Substitutions in a nanobody against an actinomycete carrier domain-containing protein

The starting design is a 122-residue nanobody (VHH) that sets its CDR loops against a largely helical face of the target, a carrier domain-containing protein from Actinomycetes.

Target sequence: MDHVCDDPQGEHSVTTSERPPGPAPLAPPDEERVLAEIAALIVEVLGDYAPDPAEIRPETLFGDDLELESIDLVMLSGRLQERYGEQVNFAEFVASLEIDEVIELSVGRLVDHVLHSLGAAPEAGATPWS

Starting design: QVQLVESGGGLVQAGGSLRLSCAASGFTLSDYEMAWFRRAPGKEREFVAAISARRGTTFYTDSVKGRFTISRDHAKNTVSLQMNSLRPEDTAVYYCAADDNLFALLQGYDYWGQGTRVTVSA

The predicted pose of the binder on its target:
């Protein structure tokens, strides 16, 4: 197993048909889907150190809870860009934060960043009327 | 009082090897994320390799993967970059960097060496 990330996975995962229909969550389906996708990417980056992906929650901290270091975050950023496109630049987002904000950075903050970045560009199947 | 000093640069023919070393004084490197950067003539400084503080996880830019190896020697308080199968495009000034901020690759490094020159001739 090499220390550098391997080639990206092929095509996007298919998530829409797998989502169970209830209970009726207060969160939009996109938040639940993005959280699950991000949790899977974190597990890929951490390898043997990874928690169960179901244990990765919005309040989970990258530093204190997952013990990620900047090398792990750089690898995660690359996988996020591969998955979501260039408009999602997690490394740039983290670089813009103050040190105390980075120490307290949660997975939920990343979910929000991804959703915000995708909201600024058309999502699959949705072309914004200009 | 914190100082980083690179050594091991020089002139080498393509296909050859060099080992760079970064020695620290004024602090213990084991608590620091360490990285090598390089600046080729007329270009901006670019990342080459890093080694994490806690787990010794290594990360390399694609163009050096499989040819360069970053490693730590705790007894000597040094970090090294073994450079094999060198190419003319590896010609650059190589800089050692250190930071006790475990997010330094994303936030920037506070401590830098002055650099050591590597020239790879065809």
């Amino acid at each position: 197993m090499d220390h550098v990330c391997d080639d990206p996975q092929g095509e996007h995962s298919v998530t829409t048909s797998e989502r169970p229909p209830g209970p009726a969550p207060l969160a939009p389906p996109d938040e639940e889907r993005v959280l699950a996708e991000i949790a899977a990417l974190i597990v890929e980056v951490l390898g043997d150190y990874a928690p169960d992906p179901a244990e990765i929650r919005p309040e989970t901290l990258f530093g204190d809870d997952l013990e990620l270091e900047s090398i792990d975050l750089v690898m995660l950023s690359g996988r996020l860009q591969e998955r979501y496109g260039e408009q999602v630049n997690f490394a740039e987002f983290v670089a813009s934060l103050e040190i105390d904000e980075v120490i307290e950075l949660s997975v939920g903050r990343l979910v929000d960043h991804v959703l915000h970045s995708l909201g600024a560009a058309p999502e699959a199947g949705a072309t914004p009327w200009s | 009082q914190v100082q980083l000093v690179e050594s091991g640069g020089g002139l080498v023919q393509a296909g050859g090897s060099l080992r760079l070393s970064c020695a620290a004084s004024g602090f213990t490197l084991s608590d620091y994320e360490m990285a090598w950067f390089r600046r080729a003539p007329g270009k901006e400084r670019e990342f080459v390799a890093a080694i994490s503080a806690r787990r010794g996880t290594t990360f390399y830019t694609d163009s050096v993967k499989g040819r360069f190896t970053i490693s730590r020697d705790h007894a000597k308080n040094t970090v090294s970059l073994q450079m094999n199968s060198l190419r003319p495009e590896d010609t650059a000034v190589y800089y050692c960097a250190a930071d006790d901020n475990l997010f330094a690759l994303l936030q920037g490094y506070d401590y830098w060496g002055q650099g050591t020159r590597v020239t790879v001739s065809a």

Residues are numbered sequentially along each chain, without an antibody numbering scheme. The interface centres on target S70, which hydrogen bonds to binder E33 in CDR1 and to the CDR3 backbone. In CDR3, F103, L105 and L106 cover a hydrophobic surface made of target I71, L73, V74, A91, V94 and V102. In CDR2, A50 and F59 rest against target I71, while R55 forms a salt bridge with target D72.

All structures and effects described here come from computation, and none has been measured experimentally. Each candidate is made from the best design so far and compared with it.

1. F59->P with L105->V gives a poorer predicted binder, and the starting design is retained. F59 normally lies over target I71, V74 and M75, and L105 over target S70, I71 and V74. The candidate cannot be placed reliably, so its contacts are unknown. Both substitutions shrink side chains covering the same helix, and either could account for the loss.

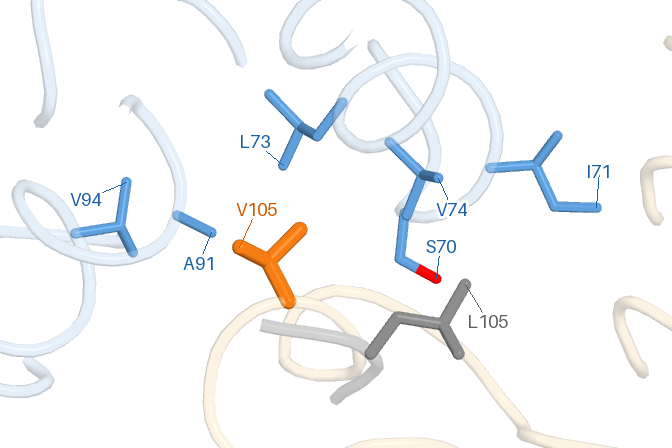
Binder L105->V near target S70, I71 and V74, with the old side chain in gray, the new one in orange and target residues in blue. The close-ups each come from a single predicted structure, whose polar contacts are dashed; the text counts only contacts that most of the models share.

2. E33->R is predicted to be deleterious and is not kept. The glutamate hydrogen bonds to target S70, whereas the arginine candidate has no dependable binding geometry. A longer, positive side chain that donates hydrogen bonds is plausibly a poor replacement for an acceptor.

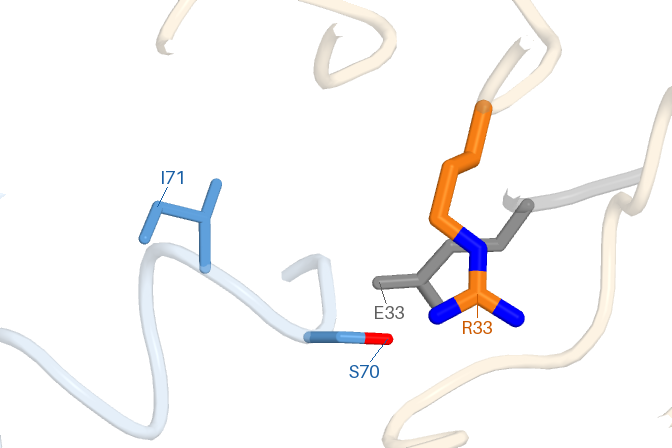
Binder E33->R beside target S70 and I71.

3. With L105->H, predicted binding is reduced, so leucine stays. It contacts target S70, I71 and V74, while the position of the histidine candidate is uncertain. A polar ring probably suits this mostly aliphatic patch less well.

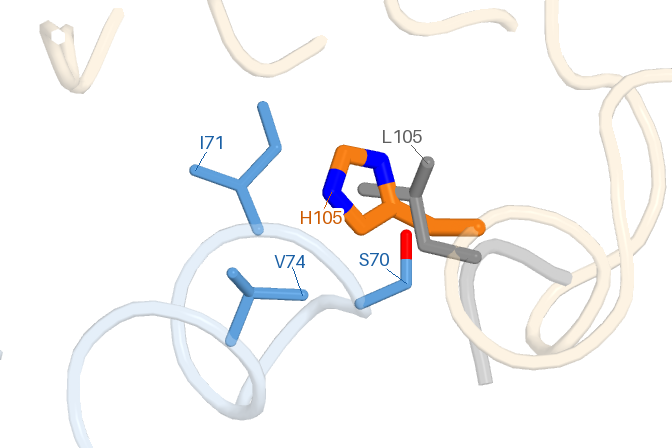
Binder L105->H with target S70, I71 and V74.

4. L102->Y is predicted to be beneficial and is carried forward. Both residues make a main-chain hydrogen bond with target S70, but tyrosine also lies against target E69. The added surface on this target loop may explain the gain, which comes even though binder F59 loses contact with target M75.

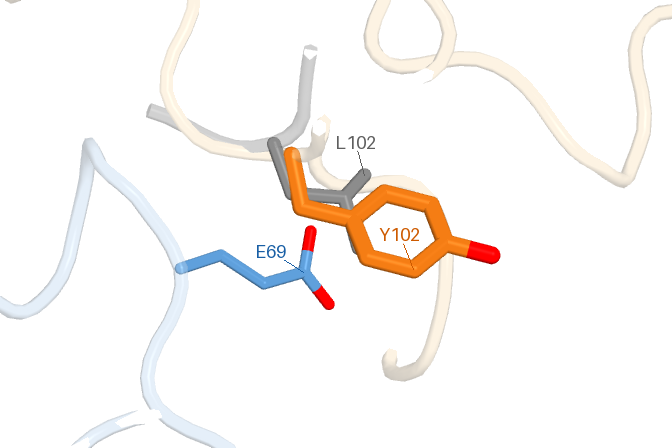
Binder L102->Y next to target E69.

5. With A53->K and L106->F, the modelled interaction gets stronger, and both are kept. K53 preserves the backbone hydrogen bond to target E69 and adds packing against it. F106 leaves target S70 but still covers target L73, V74, A91 and V94, a hydrophobic surface suited to an aromatic ring. Binder E33 now hydrogen bonds to the backbone of target S70 and I71, while binder F103 loses target L73. The two substitutions' contributions cannot be separated.

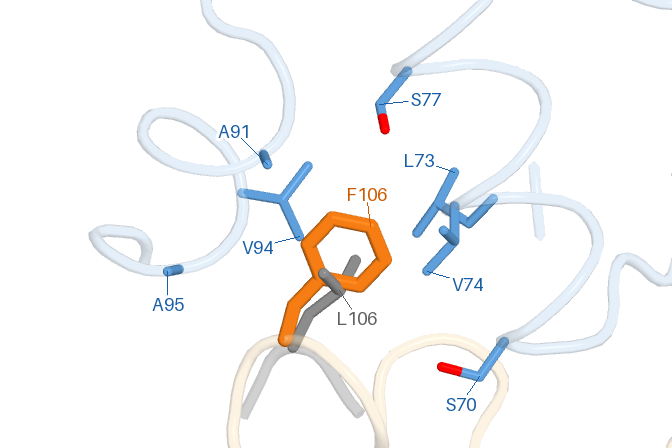
Binder L106->F among target L73, V74, A91 and V94.

6. E33->F makes a much poorer predicted binder and is discarded. Although close to the like charge of target E69, the glutamate hydrogen bonds to the backbone of target S70 and I71. No trustworthy complex emerges with phenylalanine, whose side chain cannot make such bonds.

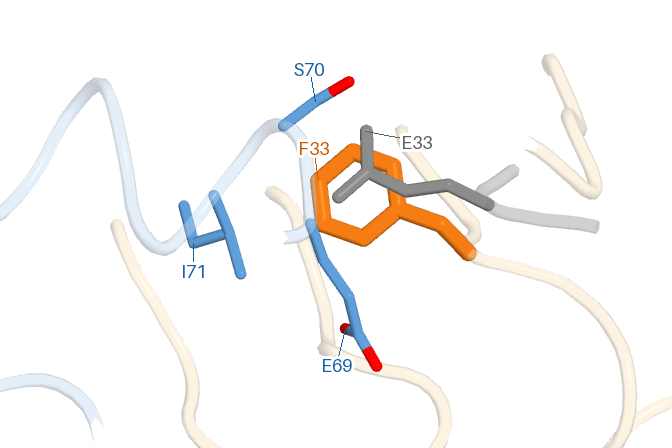
Binder E33->F near target E69, S70 and I71.

7. R55->L with A104->Y is predicted to be very harmful, and neither is kept. L55 touches target L46 and Y49 but lacks arginine's salt bridge to target D72 and its hydrogen bonds to the backbone of target V45 and L46. Y104 reaches target L97, I99 and V102, yet the nanobody shifts and its Y102 leaves target F62 and L68. The lost charge, the added bulk or both could be responsible.

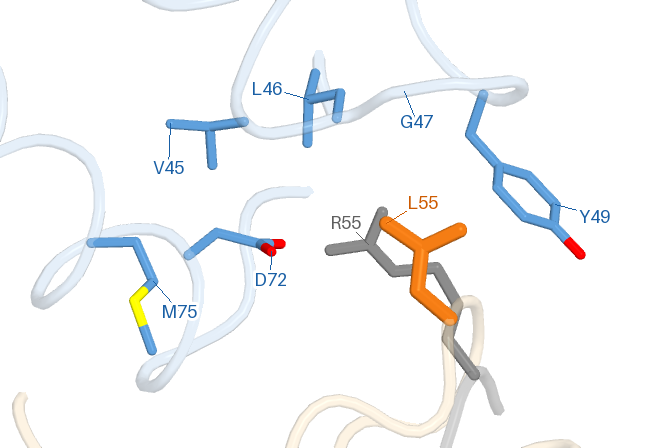
Binder R55->L with target V45, L46, Y49 and D72.

8. L29->F improves predicted binding and joins the best design so far. Neither residue makes lasting contact with the target. Elsewhere, binder F106 gains target S77, while binder R54 loses a salt bridge to target E67 and binder T57 loses target M75. These changes do not clearly explain the gain, though an effect on the shape of CDR1 is possible.

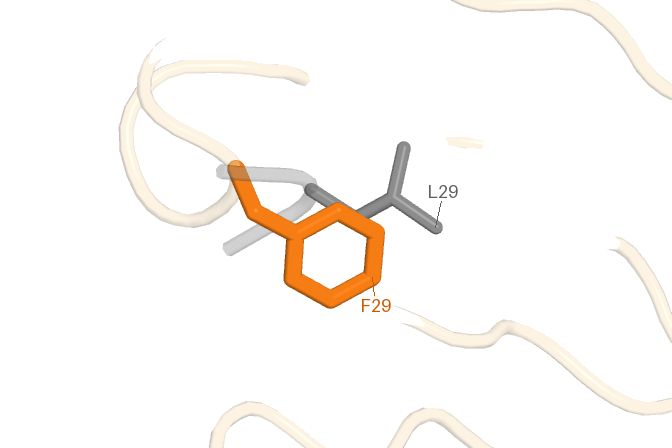
Binder L29->F, with no target residue close enough to be drawn.

9. L105->I weakens the modelled interaction and is dropped. Isoleucine keeps the backbone hydrogen bond to target S70 and the contact with target V74, but misses target I71, and binder F106 loses target S77. Since the two side chains are isomers, shape appears to matter here as well as hydrophobicity.

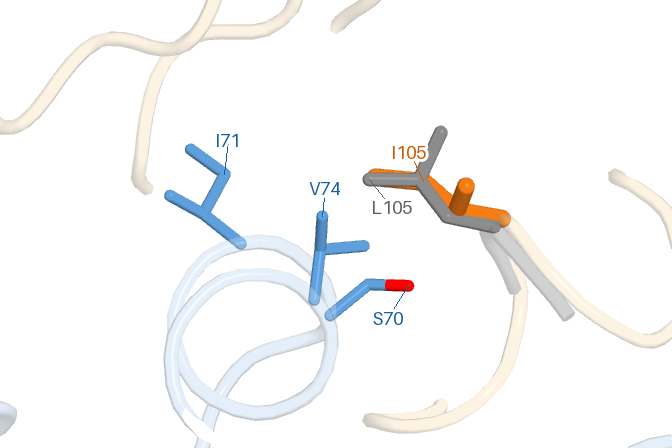
Binder L105->I against target S70, I71 and V74.

10. Y102->I is predicted to be deleterious, so tyrosine remains. Both side chains contact target F62, G63, L68, E69 and L73, but only tyrosine touches target V102 and hydrogen bonds to its backbone. New contacts from binder F103 to target L73, V94 and L105 apparently do not make up for the shorter reach.

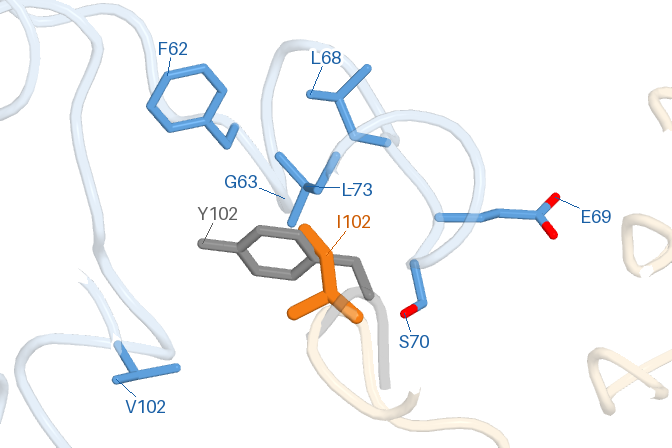
Binder Y102->I among target F62, L68, E69, L73 and V102.

11. F103->Y with Q107->L yields a better predicted binder, and both are carried forward. Where F103 touches only target V102, Y103 also covers target I99 and I103. L107 trades glutamine's hydrogen bonds to the backbone of target V94 and L97 for packing against target V94 and V102, and binder F106 gains target F90. Wider hydrophobic coverage is a likely reason, though neither substitution is tested alone.

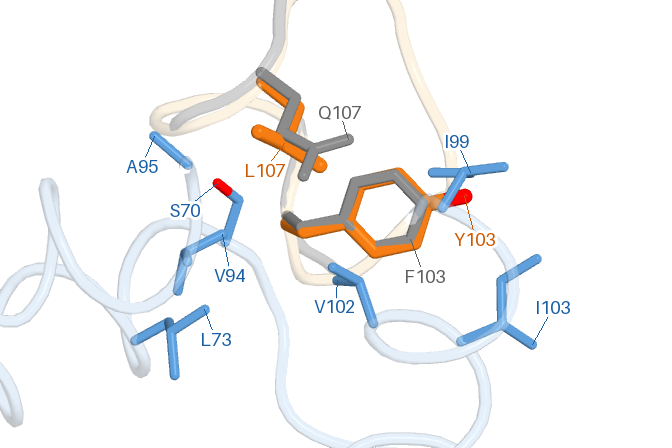
Binder F103->Y and Q107->L with target V94, I99, V102 and I103.

12. With K53->N and T58->W, predicted binding is greatly reduced, and the pair is set aside. Beforehand, K53 lies along target E69 and T58 only grazes target M75. The candidate's placement is too uncertain to show whether losing the lysine or accommodating a tryptophan is the problem.

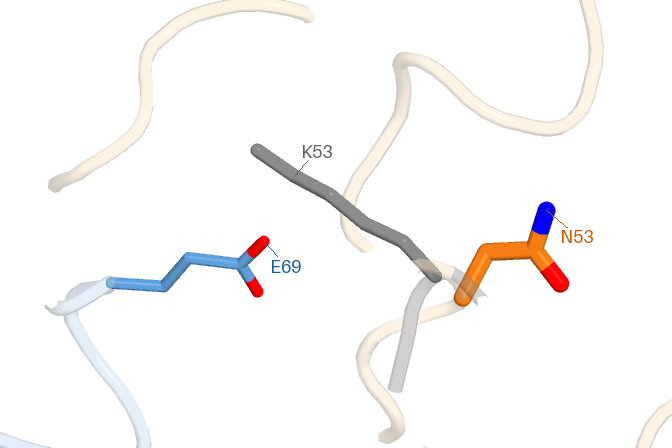
Binder K53->N beside target E69.

13. E33->F, now in a background containing F29, Y103 and L107, is again predicted to be strongly deleterious and is not kept. It removes the carboxylate that bonds to the backbone of target S70 and I71, and again no reliable complex results. The extra CDR3 packing does not seem to make these bonds dispensable.

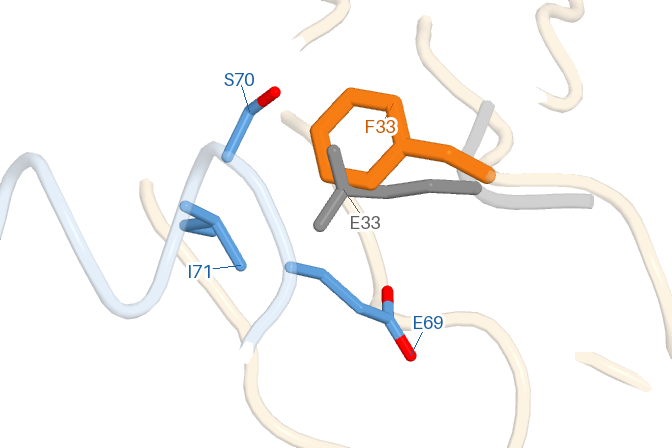
Binder E33->F with target E69, S70 and I71.

14. R55->K is predicted to be about neutral, and arginine is retained. Lysine preserves the contact with target Y49 and the salt bridge to target D72, while the salt bridge to target E69 becomes simple packing. This suggests that either long, positive side chain serves, provided it reaches target D72.

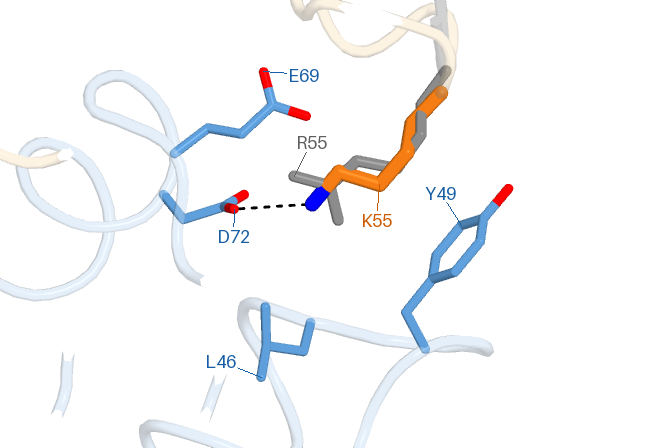
Binder R55->K near target Y49, E69 and D72.

15. A104->F makes the modelled interaction much weaker and is rejected. Phenylalanine keeps the backbone hydrogen bond to target S70 and adds packing there. However, binder Y102 loses target E69 and its bond to the backbone of target V102, and binder L105 loses target I71. A large ring here seems to displace its neighbours, as may also happen in candidate 7.

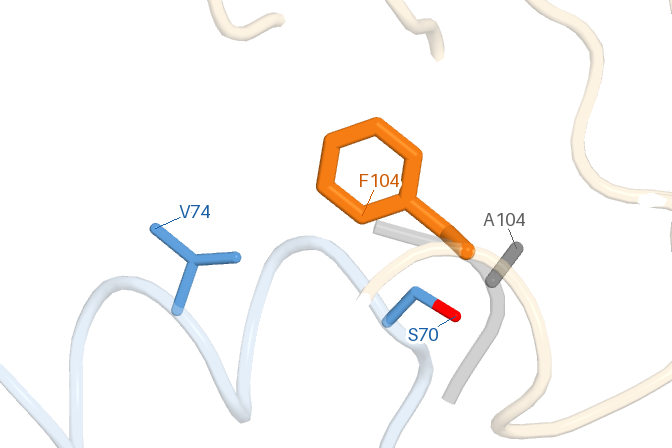
Binder A104->F beside target S70 and V74.

16. F59->Y leaves predicted binding essentially unchanged, so phenylalanine stays. Either ring covers target I71 and V74. Tyrosine also reaches target M75, a contact that appears to add little.

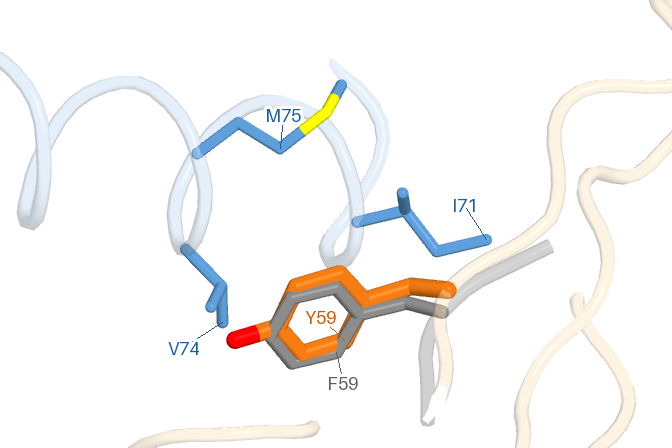
Binder F59->Y over target I71, V74 and M75.

17. Y102->I, now alongside Y103 and L107, gives a poorer predicted binder and is not adopted. Isoleucine gains a backbone hydrogen bond to target S70 but loses target G63 and the bond to the backbone of target V102. Binder Y103 takes over the latter bond while leaving target I99 and I103, which suggests that one tyrosine cannot fill both roles.

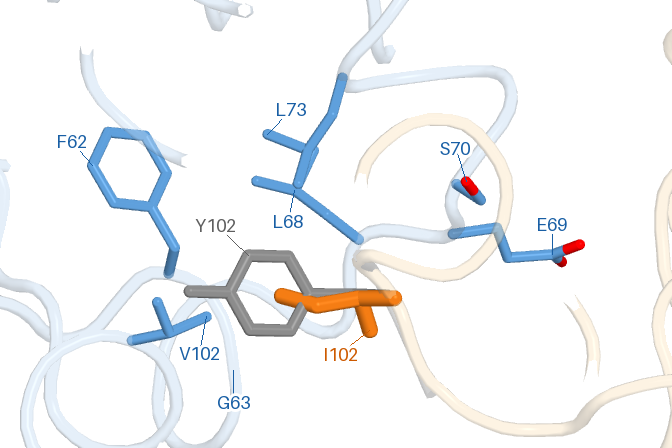
Binder Y102->I with target F62, G63, L68, S70 and V102.

The best design overall is candidate 11, a far better predicted binder than the start, with a confidently modelled interface. It carries L29->F, A53->K, L102->Y, F103->Y, L106->F and Q107->L.

Final design: QVQLVESGGGLVQAGGSLRLSCAASGFTFSDYEMAWFRRAPGKEREFVAAISKRRGTTFYTDSVKGRFTISRDHAKNTVSLQMNSLRPEDTAVYYCAADDNYYALFLGYDYWGQGTRVTVSA

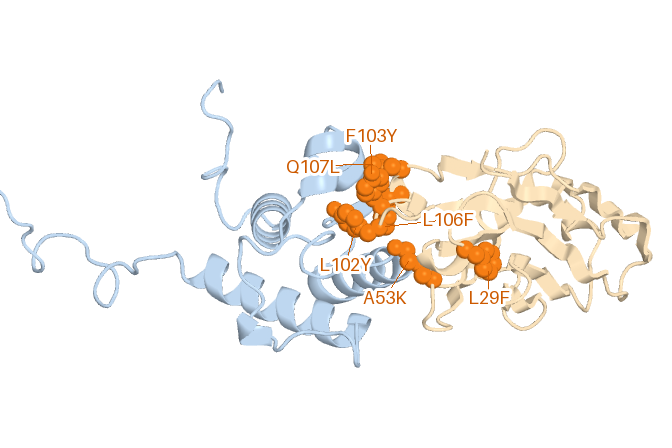
The whole final complex, with the target in pale blue, the binder in pale orange and side chains that differ from the start as orange spheres.

Against this target, the predictions favor polar anchoring around target S70, flanked by broad hydrophobic coverage. Binder E33 bonds to the target backbone at the start of the S70 helix, and the main chain of binder A104 and L105 bonds to target S70. The acidic patch of target E69 and D72 is best met by arginine or lysine at binder position 55, with binder K53 alongside target E69.

On the binder's hydrophobic side, the predictions favor phenylalanine or tyrosine at 59 and leucine at 105, both over target I71 and V74. Tyrosine at binder position 102 combines loop packing with a hydrogen bond to the target backbone. Binder Y103, F106 and L107 cover the neighbouring helices, although they, like K53, are supported only by paired substitutions. Binder F29 is favored without steady target contact.

The binder changes to avoid, by these predictions, are arginine or phenylalanine at 33, a bulky ring at 104, isoleucine at 102, and histidine or isoleucine at 105. Removing the charge at 53 or 55, proline at 59, tryptophan at 58 and valine at 105 are also suspect, though none is tested alone.